Student: A tryptophan sits on a helix in this site, among small hydrophobic residues and charged ones. What does a nanobody need to fit there? The target is bacterial holo-[acyl-carrier-protein] synthase.

Target sequence: MIIGIGVDVCDISRWEAAVQRHPGMVRKMLTHTEAVMPARSQAARFAAKEALYKALGGGEGLSWQDCEVVTDGEAVRFELRGSLARRAEELGVRRVHLSLTHDAGVAVAMVVCEG

Starting nanobody: EVQLVESGGGLVQPGGSLRLSCAASGRTLDDYTVAWFRQAPGQEREFVAGIDAFFGTTLYADSVRGRFTNSRDNSKNTLYLQMNSLRAEDTAVYYCAASTGWSFPPLYRVSYYDYWGQGTLVTVSS

Modelled complex:
């Protein structure tokens, strides 16, 4: 049963400009592994985390650092911990599906939480 | 800790203008996502306008777009809301809010904000 769905879009050029203005903020939103990636991959990870937040019903007490987008062969998936893992368990989420793409200067992420 | 104090509220006729100020102390607003919310009697707080810390984008609720202007003066550590073409439905207590800017949720939600002013009343009436 689908518990939640989230989608988010991040303009890659806007992401790059924001990183120049606020380099410290990147380190707060992305894990170390994510923060060393190229800008388009960073923008995709940002969009993925926003989409996950929406799919988990939003609200308080959730931290950017409690999820990481990891590569598994040709696919990507979330590793969840802390606040985000607890929220998923509270909602009865058993699987989190993630898809990412880039095209036309934007990164797009879609998340489906399944119970 | 950042402390926020709103001022500039009052009585105004329909079609009139007011400028609200939110003076910040303790910390500079540069590092915060900042926003205005309002609450009419019997209603939930609603997002009015905000400035995102990371992207620097100013966002407006559809109901105020084109009439209100949100701006920030970093030298005075103050957030402003210029309200033009005021209508009766703009009557509300207006709150200034700030967030450390690095946690969920989206900036248009009340729960995004950790710091709040006491509010300033705007009444639009004949």

Tutor: That is the target's W15, which the binder's CDR2 meets with F54 and F55, while CDR3 lies against K28, Y53 and W64. All structures and outcomes here are computed, with the interface assessed in predicted models rather than measured. Numbering runs sequentially along each chain, without an antibody scheme. Swaps are always in the binder, the residues they touch are the target's, and each variant is compared with the parent sequence, the best so far.

Student: In CDR3, G101 grazes M25, while W102 packs against M25 and K28 and makes a backbone hydrogen bond to W64. Is the binder worse after G101S and W102P?

Tutor: No, it is predicted to bind better, and both swaps carry forward. S101 has no steady contact, P102 rests on K28 and M29, and the binder's F55 loses a backbone bond to R21. Replacing glycine and adding proline may stiffen the loop, but neither swap can be credited alone.

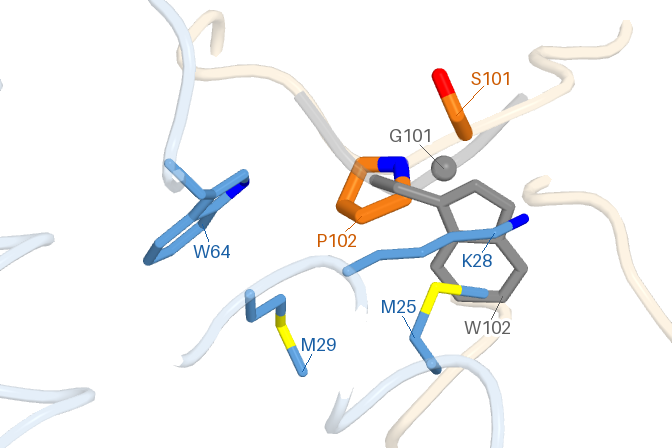
G101S and W102P near target M25, K28, M29 and W64, with old side chains gray, new ones orange and target residues blue. The close-ups each come from a single predicted structure, whose polar contacts are dashed; the text counts only contacts that most of the models share.

Student: F104 lies against K49, Y53, L62, S63 and W64, and P105 skims Y53 and G59. Would F104R with P105A mature affinity?

Tutor: Yes, predicted affinity rises, and both join the parent sequence. R104 forms a salt bridge with D8, touches F46 and bonds to E50 through its backbone, despite the like charge of R14 nearby. A105 meets K54. The binder's S103 also gains a bond to E50, and its R109 engages G57 and E60. This polar network probably explains the pair's advantage.

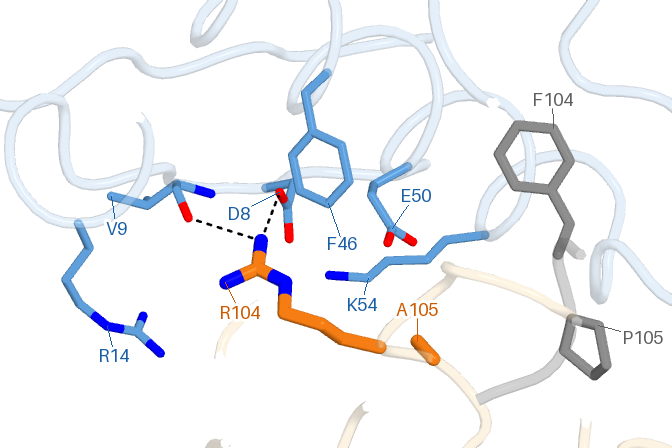
F104R and P105A near target D8, R14, F46, E50 and K54, with the old binder laid onto the new pose.

Student: D30 in CDR1 forms a salt bridge with R21 and contacts H22. A53 touches M25 and bonds to H22 through its backbone. Are D30V and A53E tolerated?

Tutor: No, predicted binding is far worse, and the model cannot place the binder reliably. Glutamate may crowd a spot suited to alanine, but the two swaps cannot be separated.

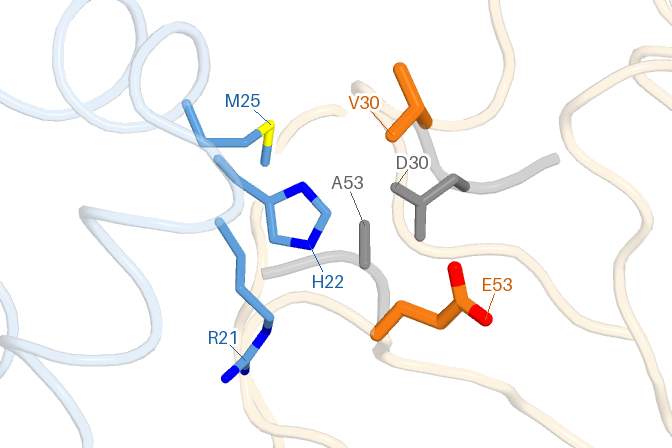
D30V and A53E near target R21, H22 and M25.

Student: P106 only brushes E60. Does P106F make a worse binder?

Tutor: No, it is predicted to bind far better, and F106 enters the parent sequence. The ring packs against Y53, K54, G57 and G58. Glycines leave their backbone exposed, so a flat aromatic ring can probably settle closely over surface that proline left uncovered.

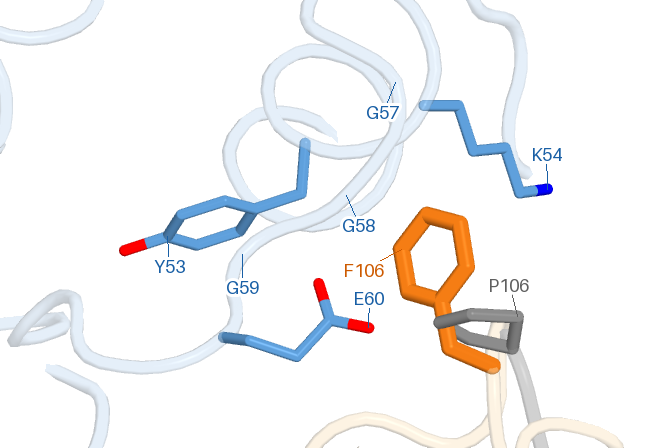
P106F near target Y53, K54, G57, G58 and E60.

Student: F55 sits among C10, R14, W15, A18 and F46. Would F55M mature affinity?

Tutor: No, it erodes predicted affinity. Methionine keeps R14, W15 and F46 and adds a backbone bond to R14, but loses C10 and A18. A flexible chain seems to fill this pocket less well than a ring.

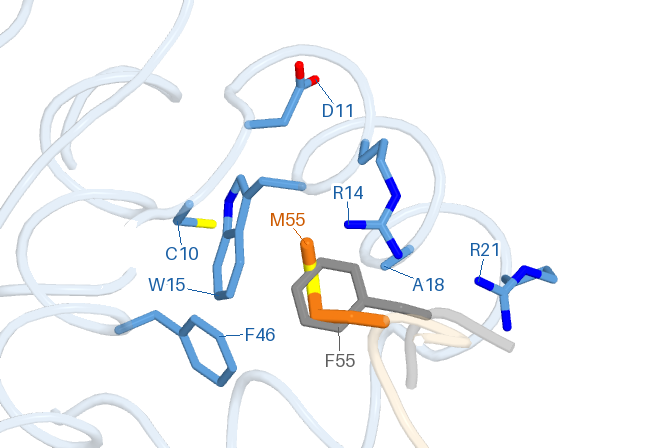
F55M near target C10, R14, W15, A18 and F46.

Student: S101 hardly reaches K28, and F106 covers Y53, K54, G57 and G58. Are S101W and F106L tolerated?

Tutor: No, the modelled loss is large. W101 bonds to E50 and contacts Y53, L62, S63 and W64, and the binder's Y112 reaches Y53. But L106 keeps only Y53, and R104 loses its backbone bond to E50. The new contacts apparently cannot make up for those lost, though either swap could be responsible.

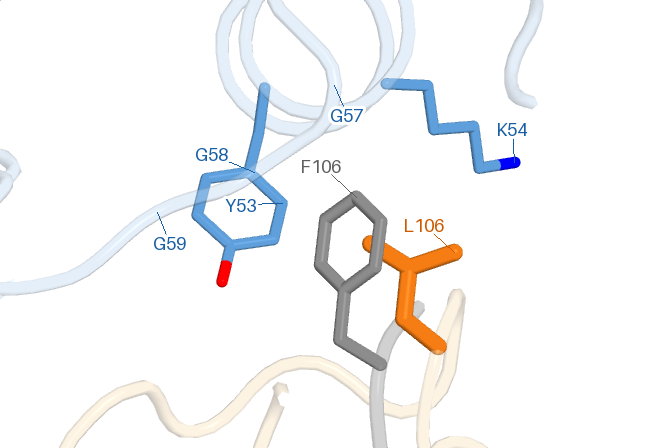
F106L near target Y53, K54, G57 and G58.

Student: S111 hydrogen-bonds to E60, while S101 has only that faint contact with K28. Is the binder worse with S101I and S111N?

Tutor: Yes, it is predicted to bind worse. I101 merely grazes K28 and Y53, and N111 no longer bonds to E60. The pair appears to give up a hydrogen bond for little new packing.

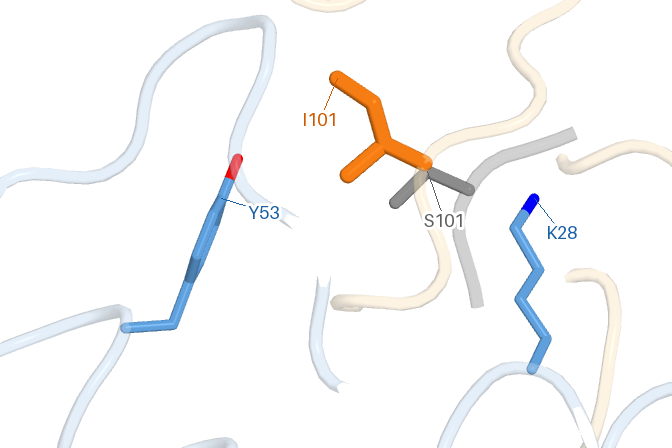
S101I near target K28 and Y53.

Student: D30 engages R21 and H22. F54 touches W15, A18, V19, H22, M25, V26 and M29, with a backbone bond to R21. Would D30S and F54Y mature affinity?

Tutor: No, predicted affinity stays about flat, so the parent sequence stands. S30 loses the salt bridge, Y54 retains only H22, M25 and M29, and the binder's A53 leaves M25. New contacts may compensate: the binder's D31 bonds to H22, its F55 backbone bonds to R14, and its R104 touches F46.

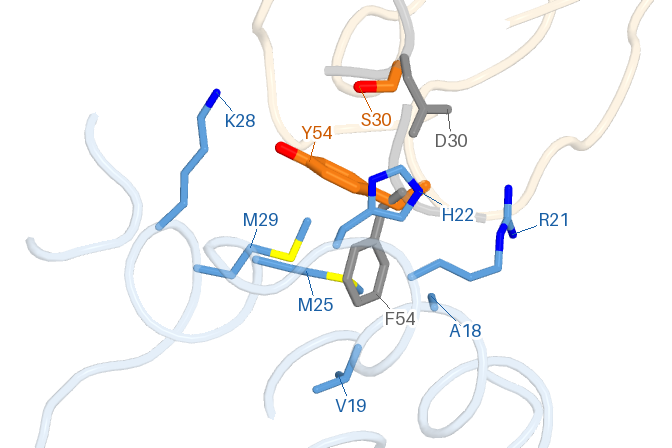
D30S and F54Y near target R21, H22, M25 and M29.

Student: T100 makes a backbone bond to K28, and F106 lies over the patch from Y53 to G58. Are T100I and F106Q tolerated?

Tutor: No, predicted affinity falls sharply. The pose shifts, I100 just skims M25, and Q106 holds only Y53. Despite a few gains elsewhere, the binder's F54 also loses V19 and V26. Removing the ring at 106 is a plausible cause, but T100I may contribute.

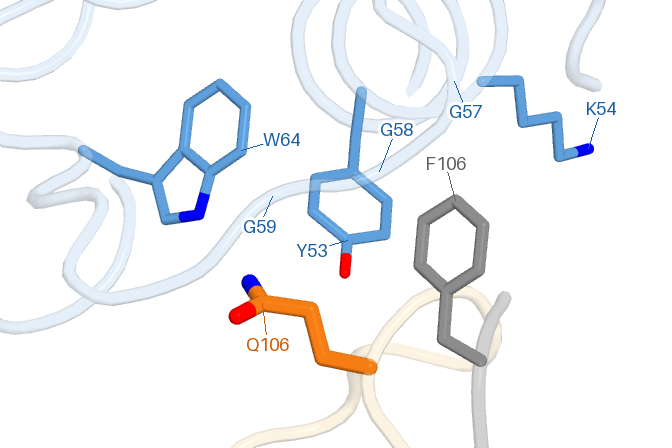
F106Q near target Y53, K54, G57 and G58.

Student: V34 in CDR1 has no lasting contact, and T100 has its bond to K28. Do V34M and T100N make a worse binder?

Tutor: No, predicted binding is about the same, and neither is kept. M34 stays off the target, N100 preserves the backbone bond, and the binder's D31 picks up H22 and M25. A bond made by the backbone can evidently survive this change of side chain.

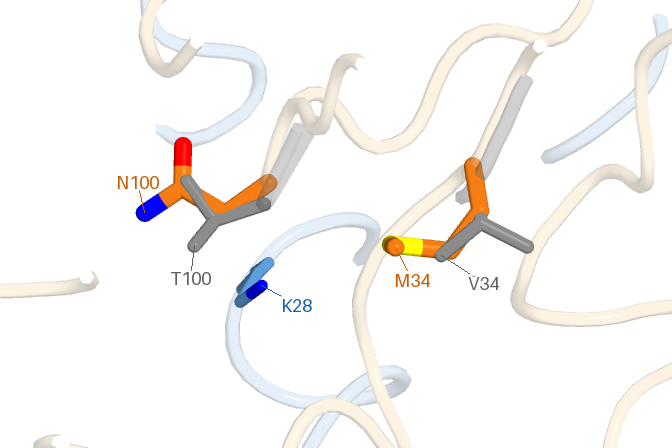
V34M and T100N, with target K28.

Student: F54 spans the surface from W15 to M29. Would F54V mature affinity?

Tutor: No, it weakens predicted binding. Valine keeps the backbone bond to R21 but packs only against F46, and the binder's F55 loses C10. Valine is hydrophobic, yet probably too short to cover H22, M25 and M29 as both aromatic residues do.

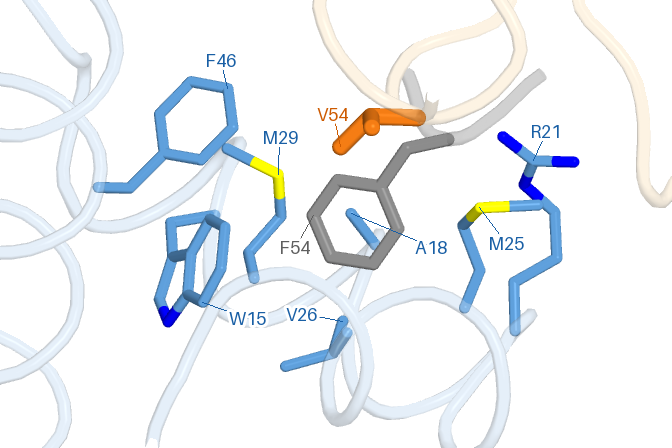
F54V near target W15, R21, M25, M29 and F46.

Student: Take F54 on that same surface, and F106 against Y53, K54 and the glycines. Are F54D and F106Y tolerated?

Tutor: No, computed binding is far worse, with no dependable pose. Burying a carboxylate among hydrophobic residues is usually costly, so F54D is suspect. This tells us little about tyrosine at 106 alone.

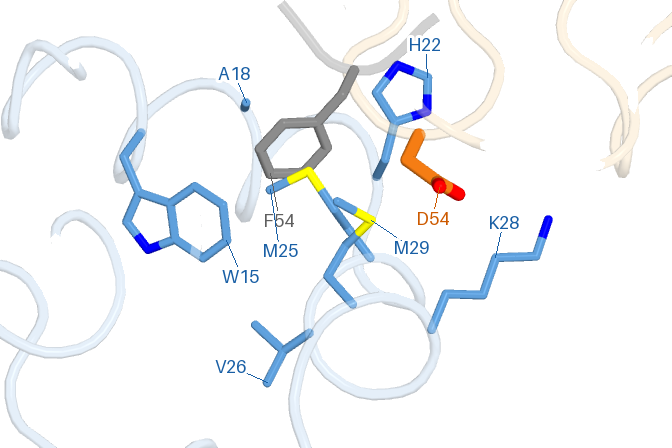
F54D near target W15, A18, M25, V26 and M29.

Student: A105 rests on K54. Is the binder worse after A105M?

Tutor: Yes, it is expected to bind worse, although methionine touches D8 and E50 as well as K54. All three are charged, and a long nonpolar chain may shield them from water without offering a polar partner.

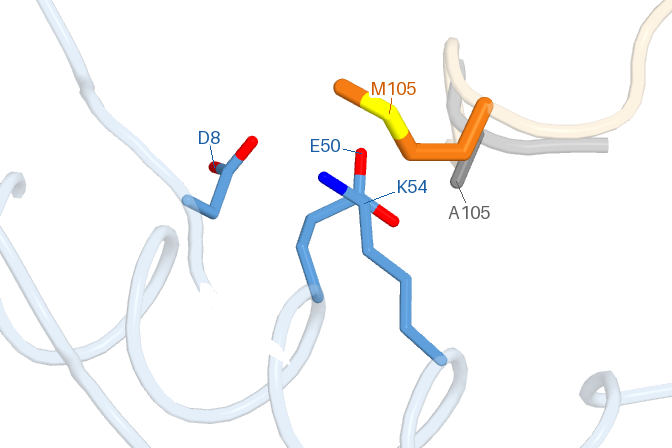
A105M near target D8, E50 and K54.

Student: F55 occupies the pocket beside W15, and S111 bonds to E60. Would F55M with S111R mature affinity?

Tutor: No, predicted affinity drops. M55 contacts C10, R14, W15 and F46 but misses A18. R111 finds no steady partner, despite its charge being opposite to that of E60. F55M is unfavorable alone, so the arginine's share is unclear.

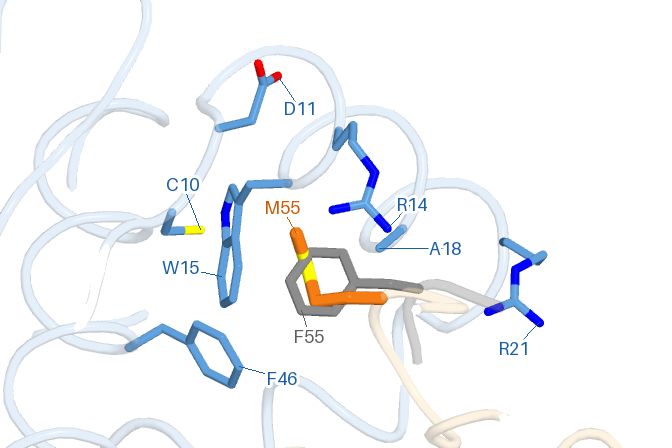
F55M near target C10, R14, W15, A18 and F46.

Student: F55 meets C10, R14, W15, A18 and F46 with a bare ring. Is F55Y tolerated?

Tutor: No, the predicted loss is large. Tyrosine hydrogen-bonds to D8 but gives up the pocket packing. The binder's R104 also loses a bond to the V9 backbone, and its A53 loses M25. The hydroxyl probably fits the pocket poorly, displacing the ring toward the acid that R104 uses.

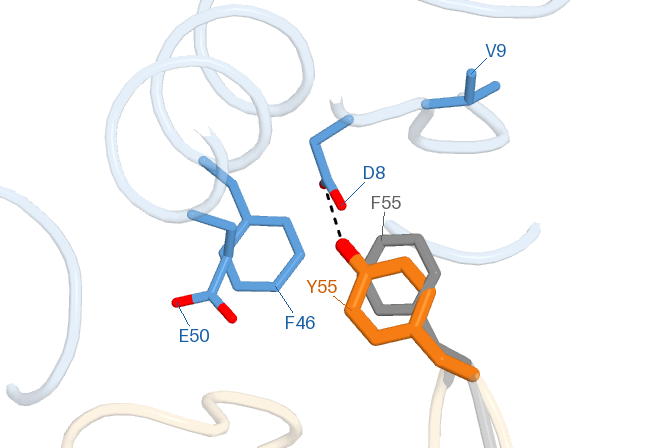
F55Y near target D8, V9, F46 and E50, with the old binder laid onto the new pose.

Student: T100 bonds to K28 through its backbone, and S111 bonds to E60. Do T100I and S111Y make a worse binder?

Tutor: Yes, modelled binding is worse. I100 only brushes K28, and Y111 rests on G59 instead of bonding to E60. The binder's R104 and R109 also lose their bonds to the V9 and G57 backbones. Together the swaps seem to loosen the polar anchors of CDR3.

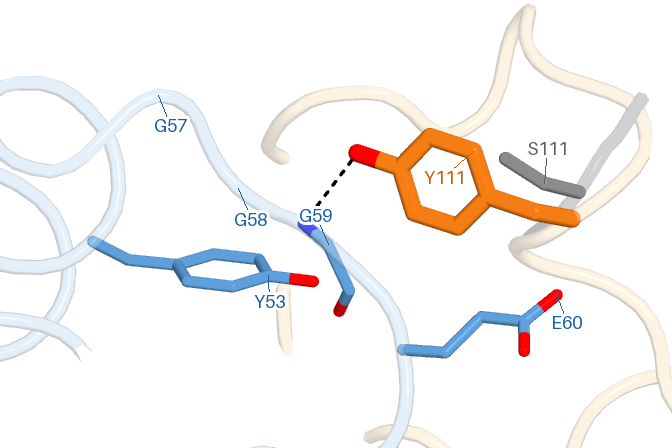
S111Y near target G57, G59 and E60.

Student: Would F54Y alone mature affinity, given the broad contact of F54 from W15 to M29?

Tutor: No, predicted affinity is essentially level, and the parent sequence stays. Tyrosine again covers H22, M25 and M29, with the same gains and loss elsewhere. Since the result matches the variant that included D30S, the D30 salt bridge seems to matter little, at least alongside Y54.

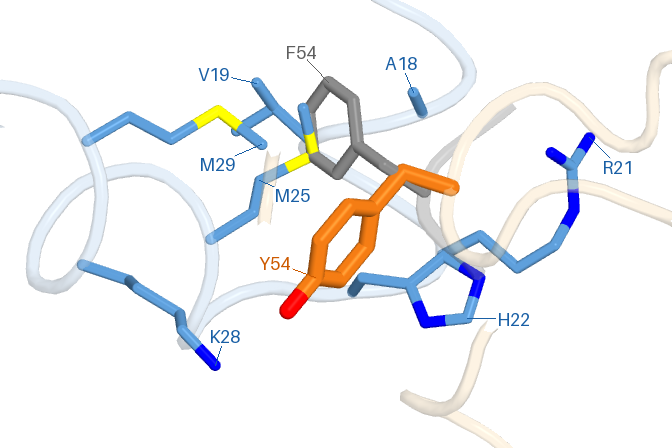
F54Y near target R21, H22, M25 and M29.

Student: F55 sits in its pocket, and P102 now contacts M25, K28, M29 and W64. Are F55Q and P102L tolerated?

Tutor: No, predicted binding is far worse, and no convincing pose emerges. Glutamine brings a polar group to a largely nonpolar pocket, and leucine removes proline's backbone constraint. Either could be responsible.

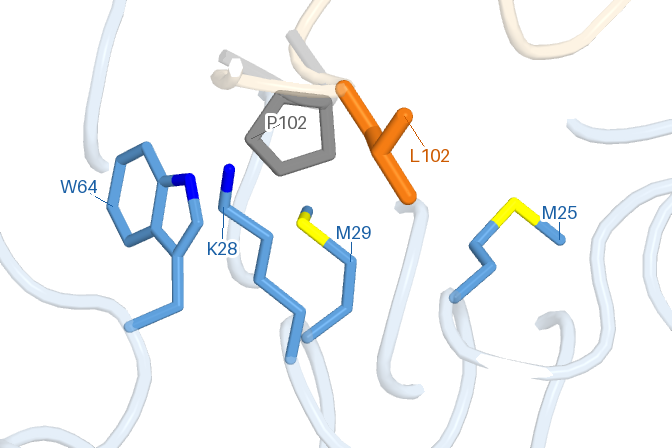
P102L near target M25, K28, M29 and W64.

Student: Which design comes out best overall?

Tutor: The one carrying G101S, W102P, F104R, P105A and P106F. It is predicted to bind far better than the starting nanobody, with moderate confidence in the modelled interface.

Final sequence: EVQLVESGGGLVQPGGSLRLSCAASGRTLDDYTVAWFRQAPGQEREFVAGIDAFFGTTLYADSVRGRFTNSRDNSKNTLYLQMNSLRAEDTAVYYCAASTSPSRAFLYRVSYYDYWGQGTLVTVSS

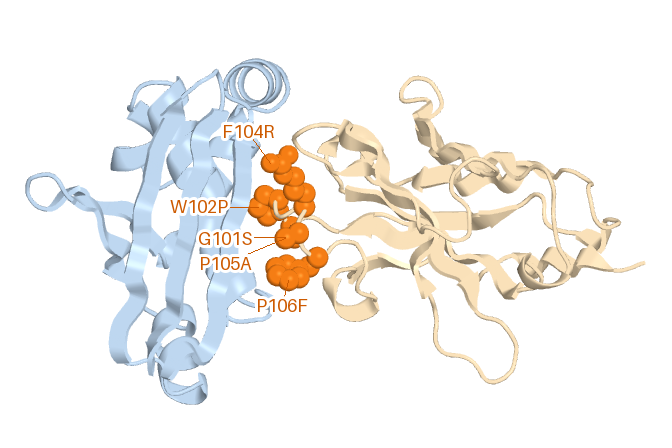
The whole final complex, with the target pale blue, the binder pale orange and side chains that differ from the start as orange spheres.

Student: So what does this target want from a binder?

Tutor: The predictions favor three aromatic anchors. Binder position 54 needs a ring over the target's H22, M25 and M29, either phenylalanine or tyrosine. Position 55 prefers phenylalanine beside W15 and F46. Phenylalanine at 106, against Y53, K54, G57 and G58, gives the clearest gain from a single swap.

Around these, they favor proline at 102 against K28 and M29, arginine at 104 facing D8, alanine at 105, serine at 103 bonding to E50, and R109 and S111 engaging E60. The evidence for these is less direct, coming mostly from paired swaps or contacts alone.

They disfavor valine at 54, methionine or tyrosine at 55, and methionine at 105. With less certainty, they also argue against acids at 53 or 54, nonaromatic residues at 106, isoleucine at 100, and bulk at 101 or 111.